Designing a minibinder against an archaeal HrcA winged helix-turn-helix domain

The chemical problem at this site is to cover a broad, largely nonpolar helical surface while satisfying the polar and charged groups around it. The target is an archaeal protein containing the winged helix-turn-helix DNA-binding domain of the transcription repressor HrcA, and the binder is a 64-residue miniprotein that meets it with two helices. Nothing here has been made or measured: structures and outcomes alike are computed.

Target sequence: METRLKKLDEIGLETSAFKVLCLLSFNNRPLKPLEIAEWISEKPSTVRARLSELKEYDLVLSTPEGYLSRLNQYDMLMKLYRELKKELCS

Starting binder: SKKKLKKLLESIIDLFEEMESGDKPIEKNGDKLGDKELQELYNEDYELFIKILENFQKIKKILQ

Predicted complex (target, then binder):
Amino acid sequence: METRLKKLDEIGLETSAFKVLCLLSFNNRPLKPLEIAEWISEKPSTVRARLSELKEYDLVLSTPEGYLSRLNQYDMLMKLYRELKKELCS
Amino acid sequence: SKKKLKKLLESIIDLFEEMESGDKPIEKNGDKLGDKELQELYNEDYELFIKILENFQKIKKILQ
Repeated sequence: METRLKKLDEIGLETSAFKVLCLLSFNNRPLKPLEIAEWISEKPSTVRARLSELKEYDLVLSTPEGYLSRLNQYDMLMKLYRELKKELCS
Repeated sequence: SKKKLKKLLESIIDLFEEMESGDKPIEKNGDKLGDKELQELYNEDYELFIKILENFQKIKKILQ
């Protein structure tokens, strides 16, 4: 749990990895790499690479029906909130 | 720019409140809302989140 949140904080908001993670975290079902690629307008090869990275970080899991996030939409919103607060305080 | 960042914070709070109201009546047990209606609720929250994220990125570029 804490290790996942540390790994989440390492992911930049402007990266493809974060976009993939957000889509999965806001979805109520597994998504296949091609579905993710269409949704976020990225190449499927890029999405597969990002999914592999996220899986290594233990932030997503692979199932026969596609990928699921181990985090939820509140985790994503809280990360955005923390980043916004950093900008307000700097 | 701080004014715009504070408006984004308000948008985050609004989204949090919307997620709370939409999330509680439906469990993943299946059938009270159809799968399509449930997916539409998640899509709406996702789209709002992405708009906030994109606006934040634009503001950060101005601040560079």

Each variant is built on the best design so far and compared with it. All changes are in the binder.

1. L5T + L38N + Y46W + F56N ranks far worse. The variant has no reliable placement, so only the old contacts can guide us. Binder F56, on the second helix, lies against the target's L13, L80, E83, L84 and E87, and L5, on the first, meets target E87 and L88. Smaller, polar replacements probably leave those leucines poorly covered.

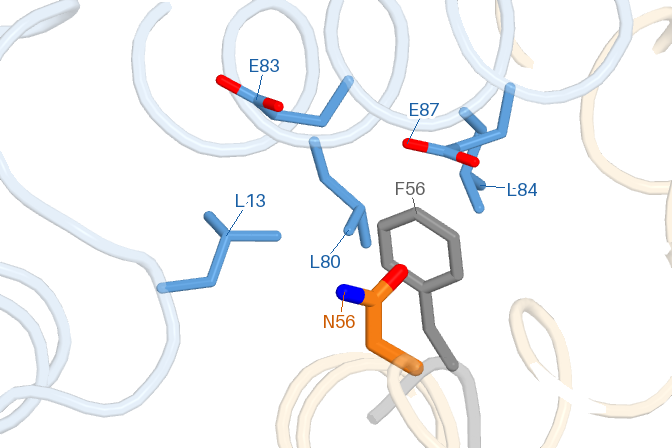
Binder change F56N beside target L13, L80, E83, L84 and E87, with the old side chain gray, the new one orange and target residues blue. Throughout, dashed lines are the polar contacts of just the one model drawn; the text goes by what most predictions agree on, which may be fewer bonds.

2. L15W + D23E + D45E + F56W is predicted to impair binding severely, and the binding mode becomes uncertain. Binder L15 rests on target L77, while F56 sits among several side chains. Tryptophan is hydrophobic too, but may be too bulky for either space.

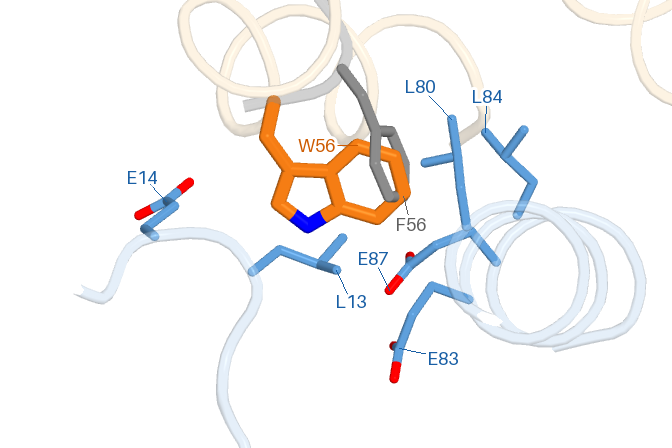
F56W with target L13, E14, L80, E83, L84 and E87.

3. L5I + L8V + Q57Y ranks much worse, with no dependable model of the complex. Binder L5 and L8 reach the target's L88 and L84, and beta-branched replacements may fit less well and weaken the helix. Tyrosine is also unlikely to reproduce the hydrogen bond from binder Q57 to the backbone of target L13.

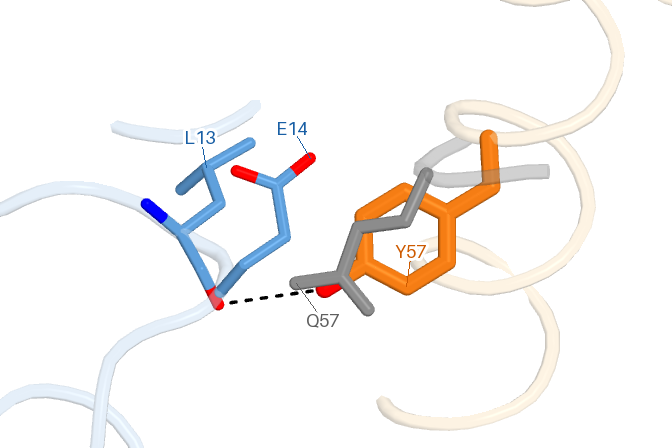
Q57Y with target L13 and E14.

4. With K2L + L5V + F49R + F56Y, predicted binding falls sharply and the binder's position is unresolved. Binder F49 occupies the middle of the interface, surrounded by the target's F18, C22, F26, M76, L77 and L80. Burying arginine there should be costly, although the other changes may contribute.

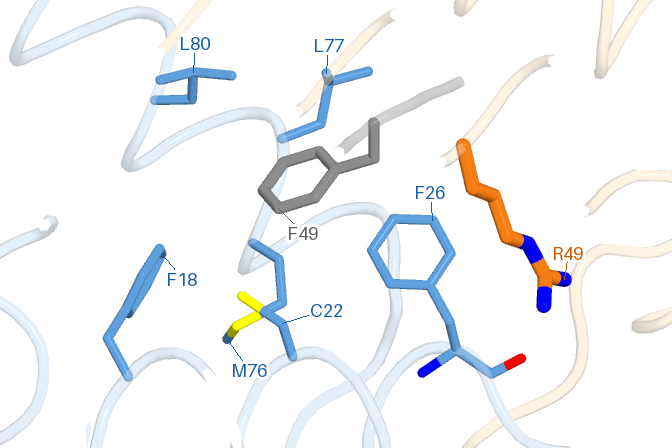
F49R, superposed on the earlier design's pose, with target F18, C22, F26, M76, L77 and L80.

5. M19I + L38H + Y42I + K60N ranks far worse and yields no trustworthy complex. Binder M19 ends the first helix's hydrophobic stripe against target Q73, Y74 and L77, while Y42 covers target F26, N28 and Q73. Isoleucine may lack the reach for either job.

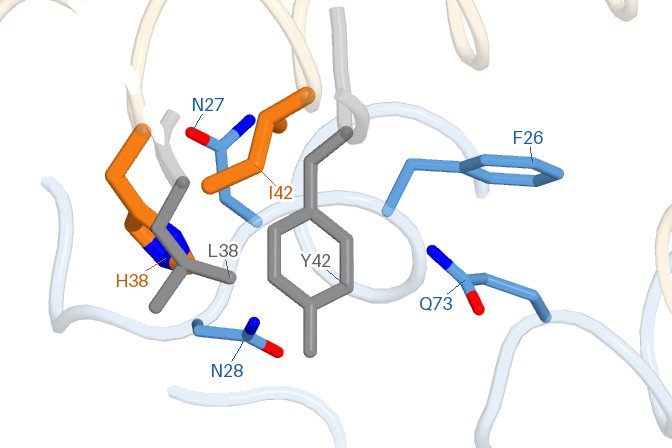
Y42I and L38H with target F26, N27, N28 and Q73.

6. M19Y + Y46M + Q57Y is predicted to impair binding greatly, leaving the docking in doubt. The ring of binder Y46 fits against the target's C22, L23, F26 and W39, and methionine offers no comparable flat face. Meanwhile, a rigid tyrosine may not fit where the flexible M19 does.

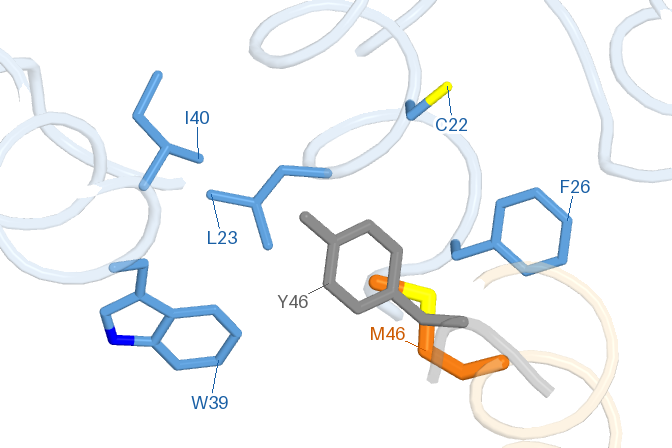
Y46M with target C22, L23, F26, W39 and I40.

7. Q39D + Y42G + Y46F + L53N ranks much worse, without a settled arrangement. Glycine removes the binder ring covering target F26 and tends to destabilize helices. Asparagine puts a polar group where binder L53 meets the target's L13 and F18. Either could account for the loss.

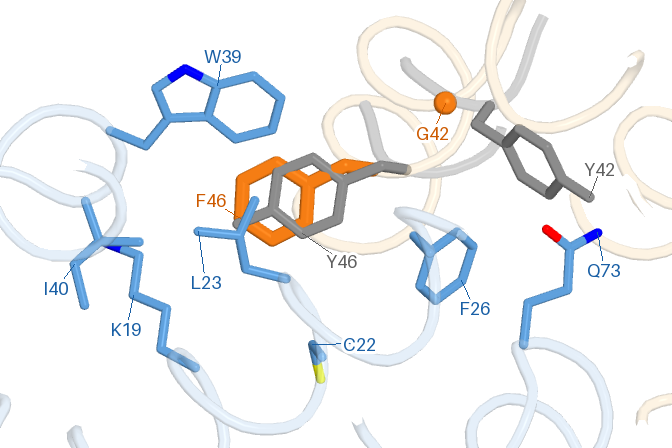
Y46F and Y42G with target K19, C22, L23, F26, W39, I40 and Q73.

8. L9M + L38K + F49L ranks far worse, though here the new contacts can be read. Binder M9 keeps the target's Y81 and L84 and adds K85 and L88, while position 38 still only grazes target N28. Binder L49 retains target C22, F26 and L77 but loses F18, M76 and L80. The likely reading is that this pocket needs size as well as hydrophobicity.

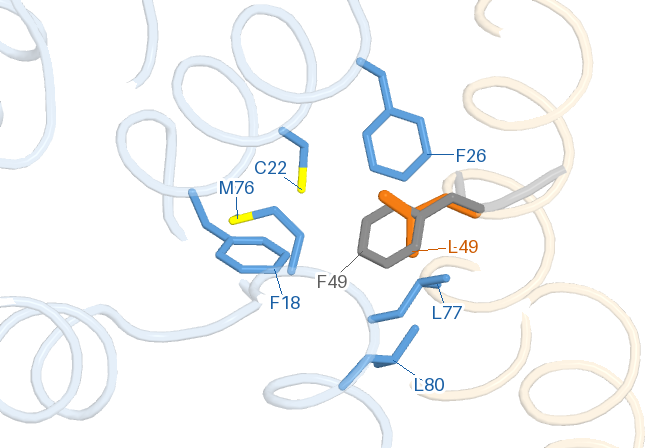
F49L with target F18, C22, F26, M76, L77 and L80.

9. L38I + Q39D + Y46F + K60R leaves predicted binding about the same. Binder D39 trades a hydrogen bond to target N27 for a salt bridge with R29 and contact with W39. Binder F46 keeps the target's C22, L23 and F26 but loses W39. Binder R60 adds a salt bridge to target E14, and I50 now reaches target K19. Gains and losses may cancel, and the starting design stays.

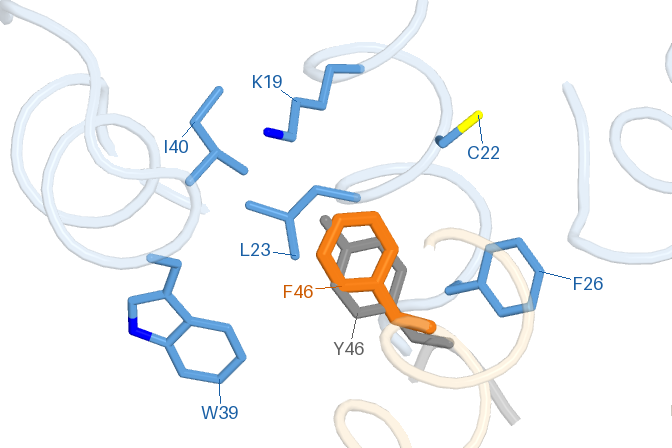
Y46F with target K19, C22, L23, F26, W39 and I40.

10. I12V + Y42H + K60R is predicted to improve binding. Binder V12, on the first helix, still meets the target's L77, L80 and Y81, whereas H42 only brushes the residues that tyrosine covered. Binder R60 turns a simple contact with target E87 into a salt bridge. Elsewhere, binder L9 gains target K85 and D23 hydrogen-bonds to target Y74. The new polar pairings may help, but no change is isolated. All three are carried forward in the best design so far.

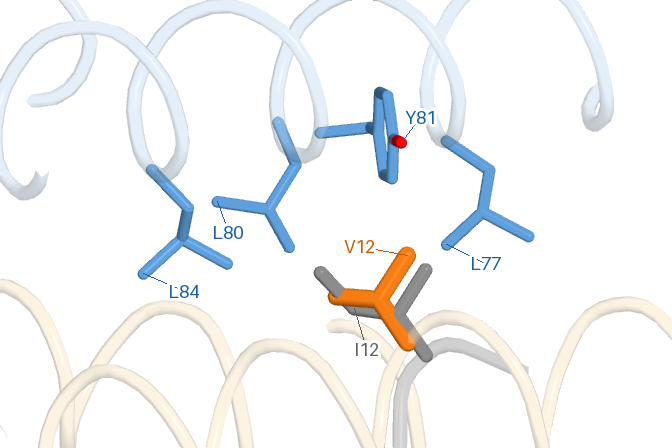
I12V with target L77, L80, Y81 and L84.

11. Q39D + H42G + Y46F ranks far worse, and the complex is poorly defined. Binder Q39 had been hydrogen-bonding to target N27 and the backbone of N28. Since Q39D and Y46F are tolerated in variant 9, albeit in a different background, suspicion falls on glycine. H42 touches the target only lightly, so the cost may lie in helix stability.

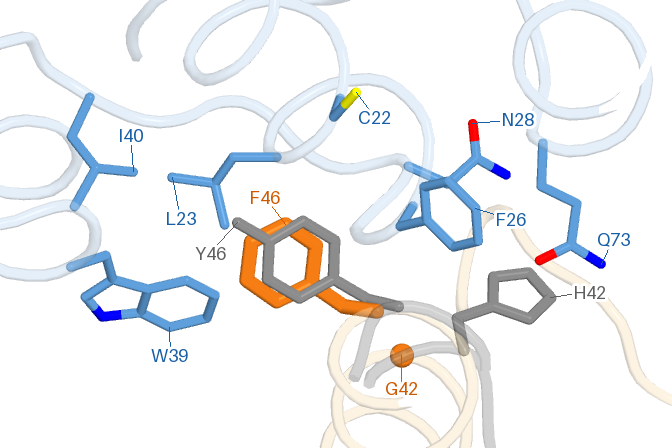
Y46F and H42G with target C22, L23, F26, N28, W39, I40 and Q73.

12. For K2V + L5V + Q39I + H42K, the prediction is much impaired binding with no clear placement. Valine and isoleucine side chains cannot replace the hydrogen bonds from binder K2 to the backbone of target L88, or from Q39 to the target's N27 loop. Lysine at 42 may also be repelled by target R29.

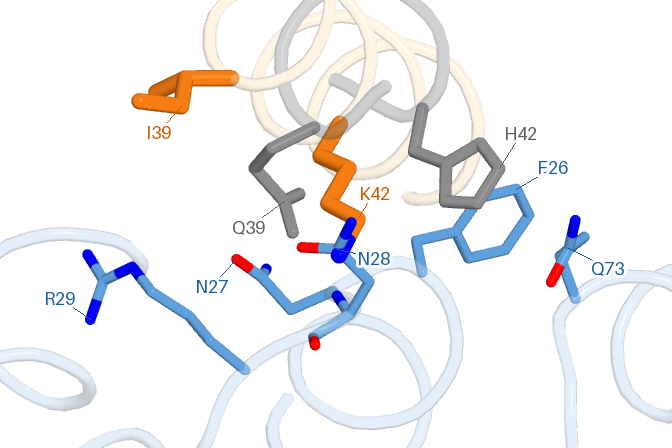
Q39I and H42K, superposed on the earlier design's pose, with target F26, N27, N28, R29 and Q73.

13. K6R + F16Y + L38A + E47Y ranks much worse, with an unreliable model. Binder F16 lies against target Y74 and L77, where an added hydroxyl might go unsatisfied. Binder K6 touches target L88, and L38 and E47 are marginal. These contacts do not readily explain so large a loss.

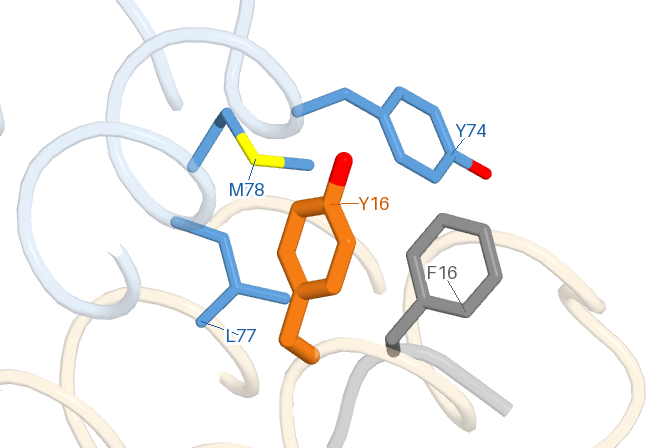
F16Y, superposed on the earlier design's pose, with target Y74, L77 and M78.

14. L15A + D45K + F49Q + R60E is predicted to impair binding heavily, and no convincing complex emerges. Glutamine puts an amide in the nonpolar pocket that binder F49 fills, and alanine withdraws cover from target L77. Glutamate at 60 would replace the salt bridge to target E87 with repulsion.

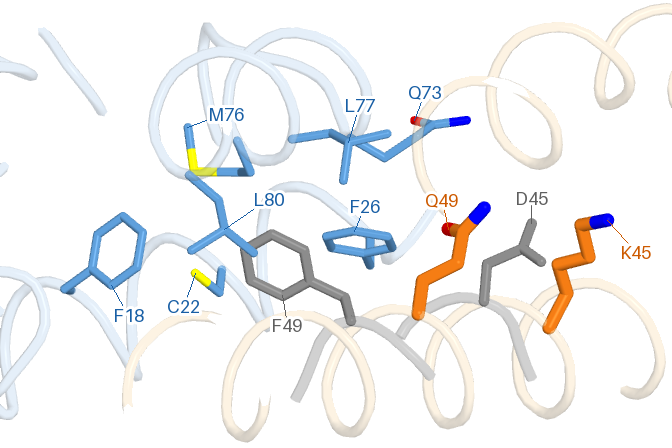
F49Q and D45K, superposed on the earlier design's pose, with target F18, C22, F26, Q73, M76, L77 and L80.

15. L5D + L15M + D45E + F56V ranks far worse, its orientation uncertain. Aspartate brings negative charge to where binder L5 meets target E87 and L88. Valine is probably too short to span the target's L13, L80 and L84 as F56 does.

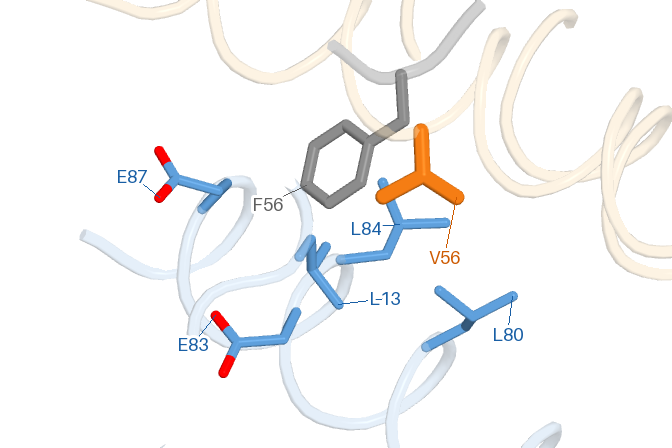
F56V with target L13, L80, E83, L84 and E87.

16. A large predicted loss of binding follows L9V + F16V + Y46R + F56H, with no firm docking. The valines shrink the first helix's cover over target Y74, L77, Y81 and L84. On the second helix, charged or polar groups replace the rings facing target F26 and L80. The damage is plausibly shared.

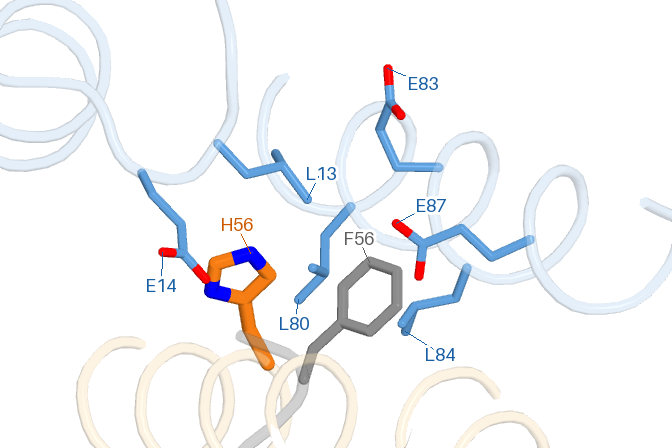
F56H with target L13, E14, L80, E83, L84 and E87.

17. K2R + Y46F + Q57L + L63M ranks better. Binder R2 preserves the hydrogen bond to the backbone of target L88, and F46 keeps the target's C22, L23, F26 and W39, suggesting that the hydroxyl is dispensable. Binder L57 exchanges a backbone hydrogen bond for nonpolar contact with target L13, while M63 remains marginal. Binder M19 also gains target F26, I50 reaches target K19, and E47 hydrogen-bonds to target W39. Credit belongs to the set, which is carried forward in the best design so far.

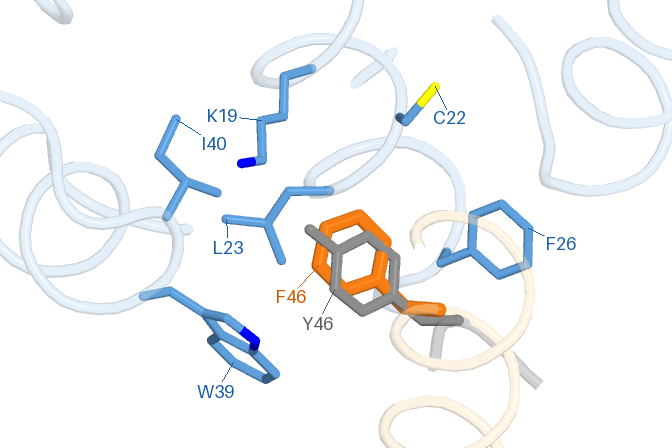
Y46F with target K19, C22, L23, F26, W39 and I40.

18. V12F + L15M + Q39F + L53P ranks far worse and cannot be placed with assurance. Phenylalanine may overfill the space that binder V12 occupies against target L77, L80 and Y81, and at 39 it forfeits the hydrogen bond to target N27. Proline probably distorts the second helix where L53 meets the target's L13 and F18.

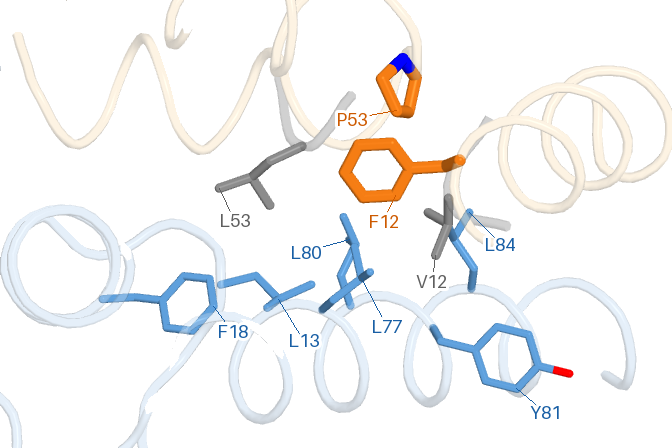
V12F and L53P, superposed on the earlier design's pose, with target L13, F18, L77, L80, Y81 and L84.

The best design overall is variant 17, which carries K2R + I12V + Y42H + Y46F + Q57L + K60R + L63M relative to the start. It ranks better than the starting binder, and its interface is predicted with confidence.

Final binder: SRKKLKKLLESVIDLFEEMESGDKPIEKNGDKLGDKELQELHNEDFELFIKILENFLKIRKIMQ

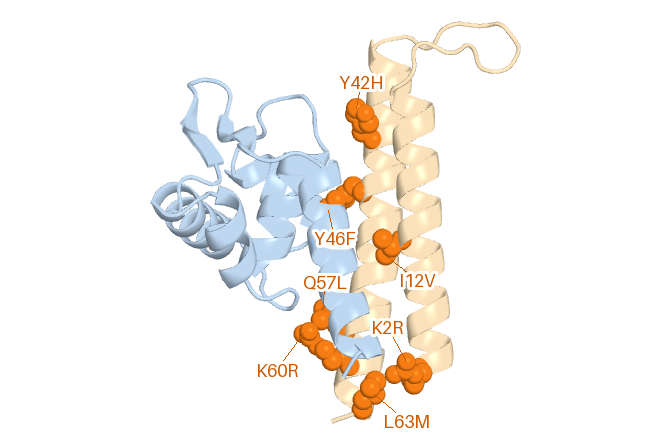
The final complex, with the target pale blue, the binder pale orange and side chains that differ from the start shown as orange spheres.

The predictions favor a hydrophobic core of closely fitted side chains, though every variant combines changes, so preferences at single positions are inferences. On the binder's second helix, they favor F49 in the pocket around target F18, C22 and M76, F56 across target L13, L80 and L84, and phenylalanine or tyrosine at 46 against target F26 and W39. Leucines at 53 and 57 cover target L13. On the first helix, L5, L8, L9, valine or isoleucine at 12, L15, F16 and M19 follow the target helix from L88 back to Y74.

At the rim, the models favor matched polar partners. In the final complex, binder R60 pairs with target E14 and touches E87, binder E54 pairs with target K19, and binder Q39 and H42 hydrogen-bond to target N27 and N28. The predictions argue against replacing F49, F56 or L5, putting polar or oversized groups in the core, placing acids beside target E87, and introducing glycine or proline into the second helix.